An antibody Fv against a Bacillales tRNA methyltransferase

The binder covers a mostly helical surface of a tRNA methyltransferase from Bacillales, where a patch of phenylalanines and isoleucines adjoins a polar stretch bearing lysines, a glutamine and an aspartate. All structures here are computed, and every gain, loss or tie is a calculated estimate rather than a measurement.

Target sequence, possibly a single domain: MKIFENIINHKINTITTDELLKYAKQFHIKITRQQAHDIANYLHGSNINIFDHSGRKTVIKEIAKIAGPETAKELNKLFVQFTK

Starting Fv: VH: EVQLQESGPSLVKPSQTLSLTCSVTGDSIDYDFWSWIRKFPGNKLEYMGYINYEGNTYYHPSLKSRISITRDTSKNQHYLQLSSVTTEDTATYYCANIVLDYWGEGTLVTVSA VL: DIVLTQSPATLSVTPGDSVSLSCRASQSVFRILHWYQQKSHESPRLLIKYASILESGIPSRFSGSGSGTDFTLSINSVETEDFGMYFCQQDLGLPYTFGGGTKLEIK

Binder residues are labelled HC (heavy chain) or LC (light chain), and unlabelled residues belong to the target. Numbering runs sequentially along each chain. Each round mutates the incumbent, the best design so far, and is compared with it.

Round 1. LC Y96H gives a large predicted loss. The CDR-L3 tyrosine lies against K22, and the smaller, more polar histidine may cover the lysine's aliphatic stem less well. The variant has no reliable pose in which to check this.

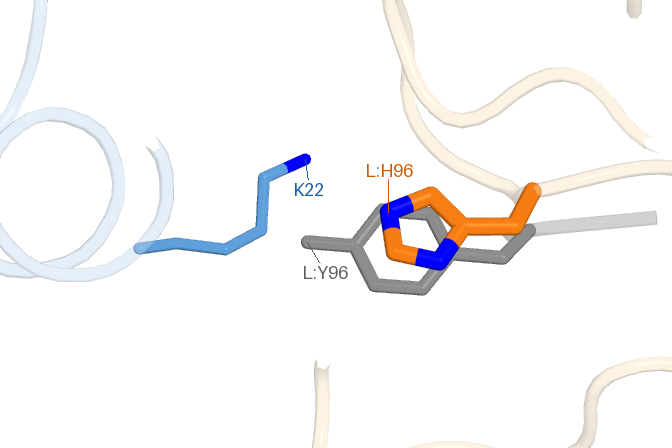
LC Y96H beside K22, with the old side chain gray, the new one orange and target residues blue. Only one of the repeated predictions is pictured each time, with dashes for its possible hydrogen bonds; only those that persist from model to model count as bonds in the text.

Round 2. LC L92T is expected to reduce affinity. This CDR-L3 leucine packs against K11 and hydrogen-bonds to it through the backbone. The mutant's placement is uncertain, but a shorter, polar threonine plausibly gives up nonpolar contact.

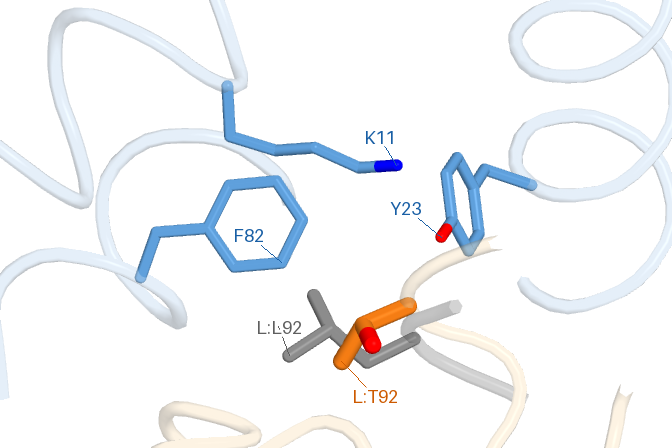
LC L92T with K11, Y23 and F82.

Round 3. HC F33D/LC D91Y is predicted to destabilize the complex severely. HC F33, in CDR-H1, rests on D18, where an aspartate would bring like charges together. LC D91, in CDR-L3, forms a salt bridge with K22, a hydrogen bond to Q26 and backbone hydrogen bonds to K22 and Y23. Tyrosine cannot supply the salt bridge. No dependable pose emerges, and either mutation could be responsible.

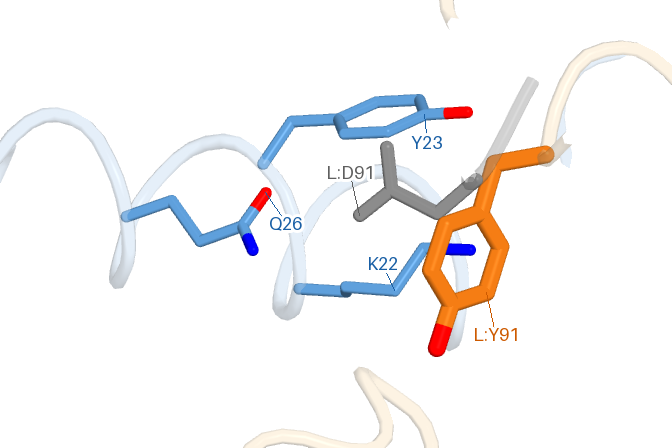
LC D91Y with K22, Y23 and Q26.

Round 4. For HC D32E/V99Q, the result is a predicted loss. HC D32 has no steady contact with the target, whereas HC V99, in CDR-H3, packs against K22, K25 and Q26. A longer glutamine may fit poorly there, but the pose is unresolved and the two effects cannot be separated.

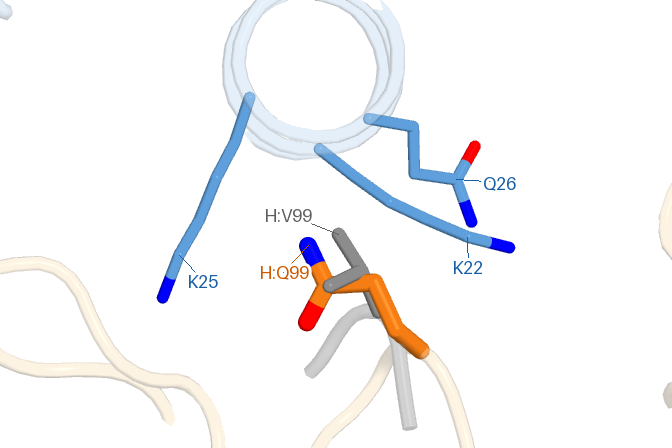
HC V99Q with K22, K25 and Q26.

Round 5. LC F30V is expected to enhance affinity. At this CDR-L1 position, valine keeps the phenylalanine's contacts with F4, I7 and I8. LC Y50 gains contact with F82 and LC S67 with F4, while LC R31 leaves K84. A smaller nonpolar group may let the light chain settle more closely onto the hydrophobic patch. This variant becomes the incumbent.

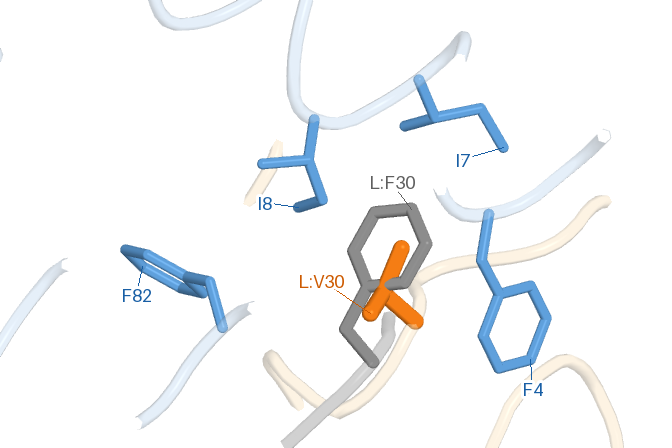
LC F30V with F4, I7, I8 and F82.

Round 6. LC I32F leaves predicted affinity about the same. The CDR-L1 isoleucine touches F82, and phenylalanine additionally reaches I8 and Y23. However, LC D91 loses its backbone hydrogen bond to K22, which may offset the added packing. The isoleucine stays.

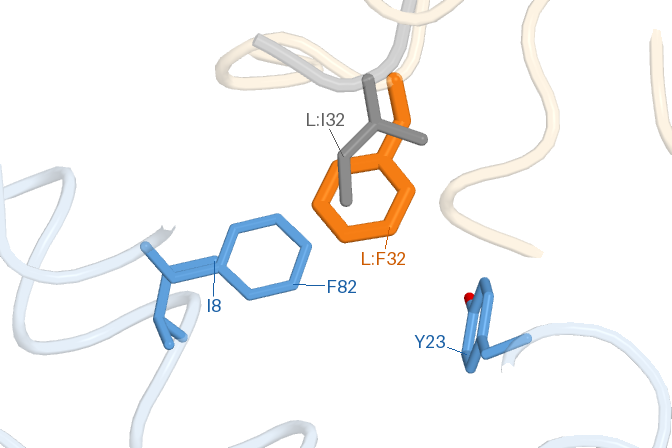
LC I32F with I8, Y23 and F82.

Round 7. LC V30E is expected to reduce affinity sharply. The variant cannot be placed with confidence. A carboxylate where valine meets F4, I7 and I8 would probably have to shed water without finding a charged partner.

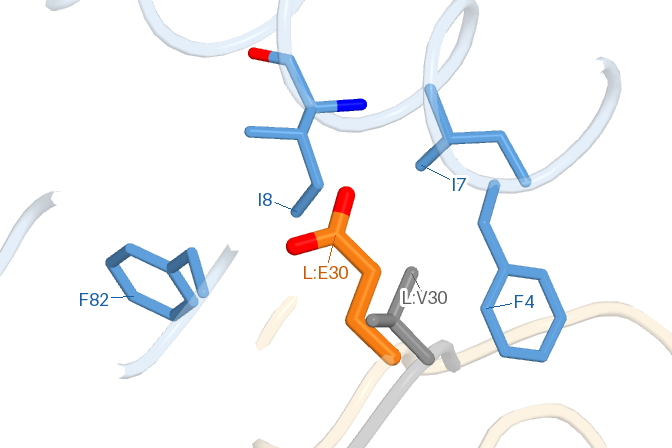
LC V30E, laid onto the earlier design's pose, with F4, I7, I8 and F82.

Round 8. HC V99A is predicted to stabilize the complex. Alanine retains contact with K25 and Q26 but releases K22. Elsewhere, LC I53 picks up F27 and Q81, LC R31 returns to K84, and LC S67 leaves F4. Less bulk in CDR-H3 may allow a better seating of the whole Fv. The mutation joins LC F30V in the incumbent.

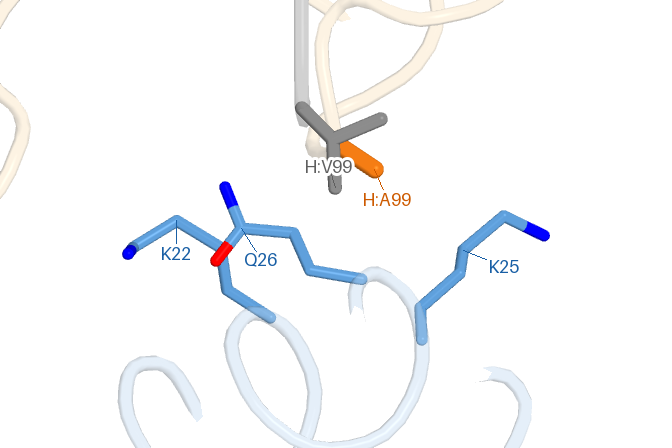
HC V99A with K22, K25 and Q26.

Round 9. HC N52Y brings a large predicted loss. The CDR-H2 asparagine packs on and hydrogen-bonds to D18, whereas tyrosine lies against L21 and R33 instead. HC Y53 loses L21, HC A99 loses K25 and LC I32 loses Y23. New hydrogen bonds from LC R31 to the backbone of Q81 and K84 do not compensate. The ring appears both to forfeit a well-placed polar bond and to displace its neighbor.

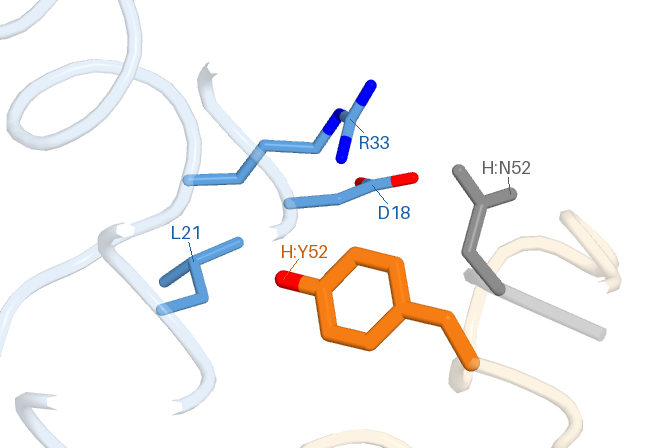
HC N52Y with D18, L21 and R33.

Round 10. LC V30Y is predicted to destabilize the complex markedly. Tyrosine keeps valine's contacts with F4 and I8 and adds F82. LC R31 and LC Y50 engage Q81, while LC I53 loses Q81 and LC I32 loses Y23. These exchanges do not explain so large a drop, although a bulky ring with a hydroxyl may sit badly on the nonpolar patch. Valine is retained.

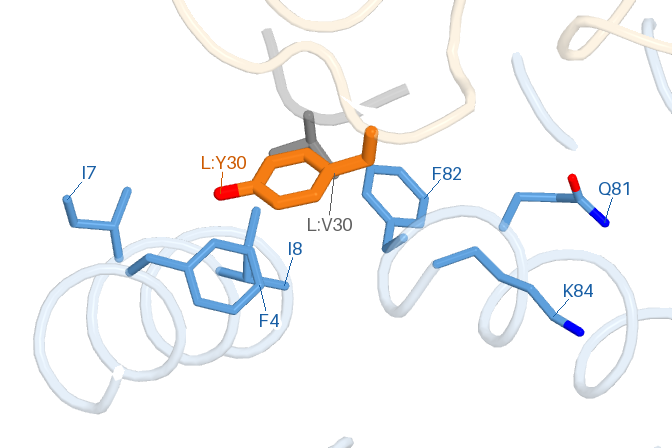
LC V30Y with F4, I7, I8, Q81, F82 and K84.

Round 11. With HC E54Q, no appreciable change is predicted. The CDR-H2 glutamate only grazes R33, and glutamine makes no lasting contact. HC D32 now forms a salt bridge with R33, while LC R31 loses K84. The charge at this peripheral position seems dispensable, and the incumbent stands.

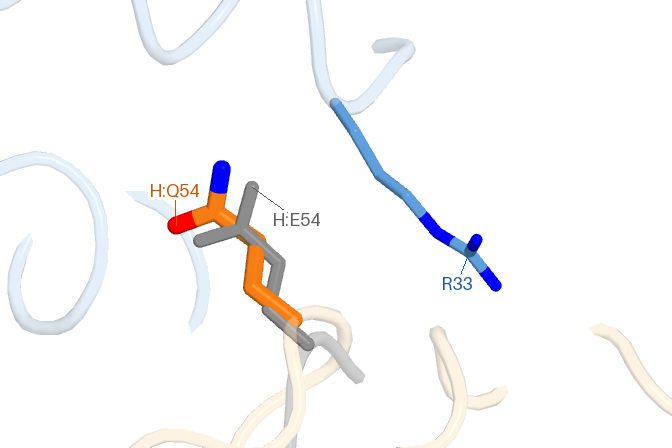
HC E54Q with R33.

Round 12. HC F33K is expected to reduce affinity greatly. Lysine might seem a natural partner for D18, yet the variant yields no trustworthy pose. The phenylalanine's flat surface against D18 is probably worth more than a flexible opposite charge.

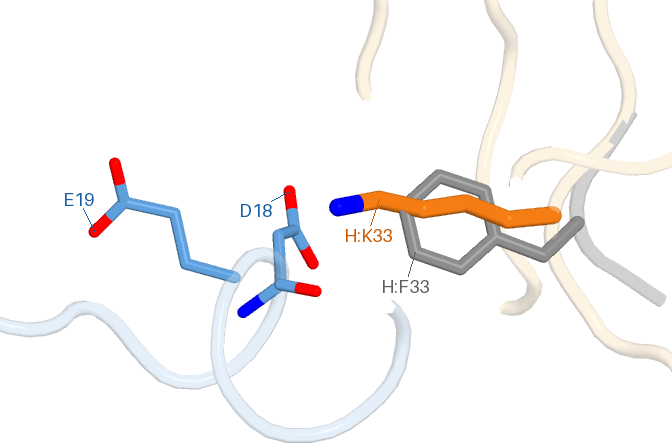
HC F33K, laid onto the earlier design's pose, with D18 and E19.

Round 13. LC D91R produces a steep predicted loss. The binding geometry is left undefined. Arginine removes the acidic half of the K22 salt bridge and would put a long, positive side chain beside that lysine and Q26.

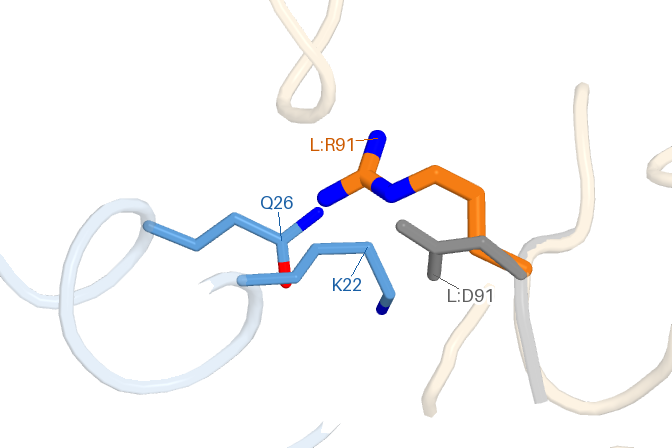
LC D91R, laid onto the earlier design's pose, with K22 and Q26.

Round 14. LC D91S is predicted to destabilize the complex strongly, again without a reliable pose. Serine is small and neutral, so bulk and repulsion cannot account for every loss at this position. The common factor is removal of the carboxylate, which suggests that the K22 salt bridge anchors the interface.

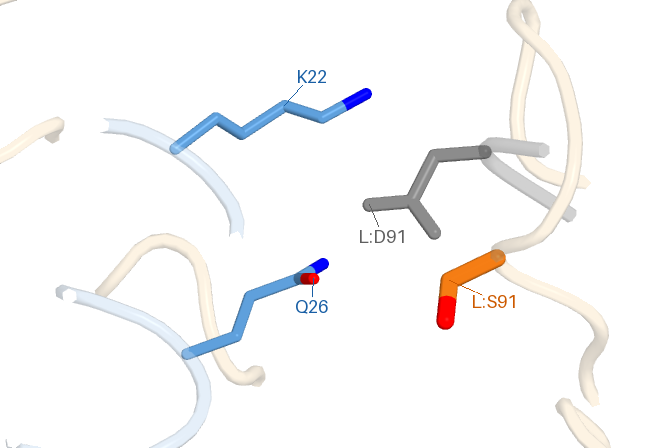
LC D91S with K22 and Q26.

Round 15. LC L92F is predicted to be roughly neutral. Phenylalanine preserves both the packing and the backbone hydrogen bond with K11, and also touches I7. The site seems to accept another large hydrophobic residue without rewarding it, so leucine remains.

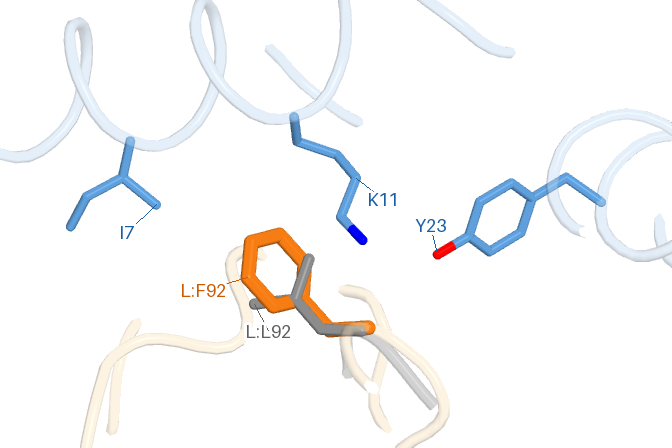
LC L92F with I7, K11 and Y23.

Round 16. LC V30A yields a predicted gain. Alanine keeps F4 and exchanges I8 for F82, and on the other chain HC D30 forms a salt bridge with K25. The progression from phenylalanine through valine to alanine suggests that leaving room matters more here than adding side-chain area. Alanine is carried forward.

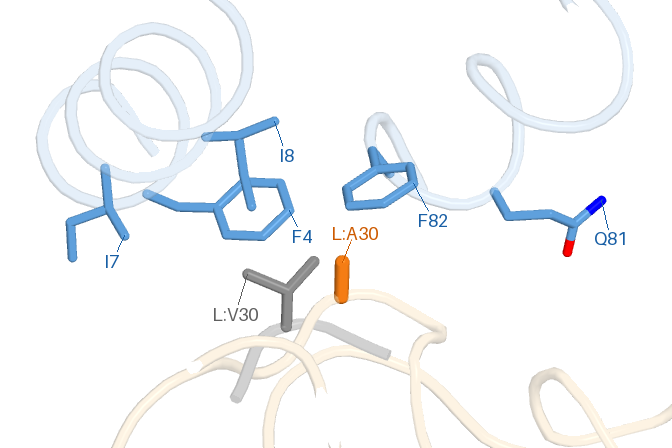
LC V30A with F4, I7, I8, Q81 and F82.

Round 17. LC L92D is expected to reduce affinity drastically. In the incumbent, the leucine packs against I8, K11 and F82, with backbone hydrogen bonds to K11 and Y23. The mutant's pose is uncertain, but a charge among these largely nonpolar contacts is probably costly, even with a lysine nearby.

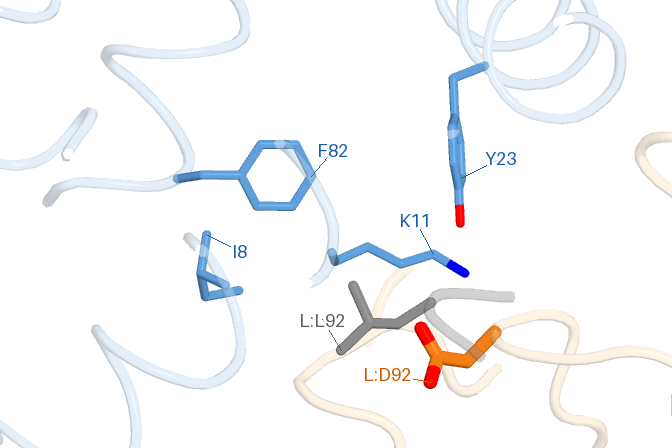
LC L92D with I8, K11, Y23 and F82.

Round 18. HC Y53W/LC S28M is expected to enhance affinity. In CDR-H2, tryptophan keeps the tyrosine's contacts with L21 and R33 and extends over T17 and D18. In CDR-L1, methionine touches F4 as serine does, but offers more nonpolar surface. LC I32 loses contact with Y23. Either substitution could supply the gain, and both are retained.

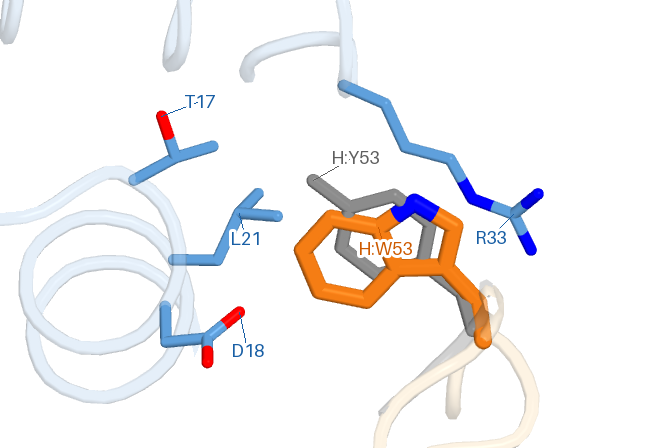
HC Y53W with T17, D18, L21 and R33.

The best design overall carries HC Y53W/V99A and LC S28M/F30A. Its interface is modelled with confidence, and it shows a large predicted gain over the starting Fv.

Final Fv: VH: EVQLQESGPSLVKPSQTLSLTCSVTGDSIDYDFWSWIRKFPGNKLEYMGYINWEGNTYYHPSLKSRISITRDTSKNQHYLQLSSVTTEDTATYYCANIALDYWGEGTLVTVSA VL: DIVLTQSPATLSVTPGDSVSLSCRASQMVARILHWYQQKSHESPRLLIKYASILESGIPSRFSGSGSGTDFTLSINSVETEDFGMYFCQQDLGLPYTFGGGTKLEIK

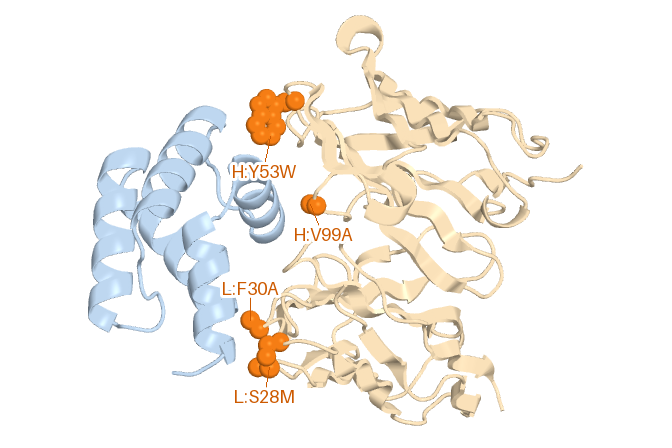
The whole final complex, with the target pale blue, the binder pale orange and side chains that differ from the start as orange spheres.

On the polar stretch of this target, the predictions favor an aspartate at LC 91 to engage K22 and Q26, with tyrosine at LC 96 against K22. Around D18, they favor phenylalanine at HC 33 and a compact hydrogen-bonding asparagine at HC 52. HC Y50 also hydrogen-bonds to D18, and LC K49 and LC Y50 to Q26, although their importance is untested.

On the hydrophobic patch around F4, I8 and F82, the predictions favor a small nonpolar residue at LC 30 and a large one, leucine or phenylalanine, at LC 92. Alanine suits HC 99 beside K25, and tryptophan at HC 53 with methionine at LC 28 is favored as a pair. The changes to avoid are acidic residues at LC 30 or LC 92, aromatic bulk at LC 30 or HC 52, a charge in place of HC F33, and removal of the LC D91 carboxylate.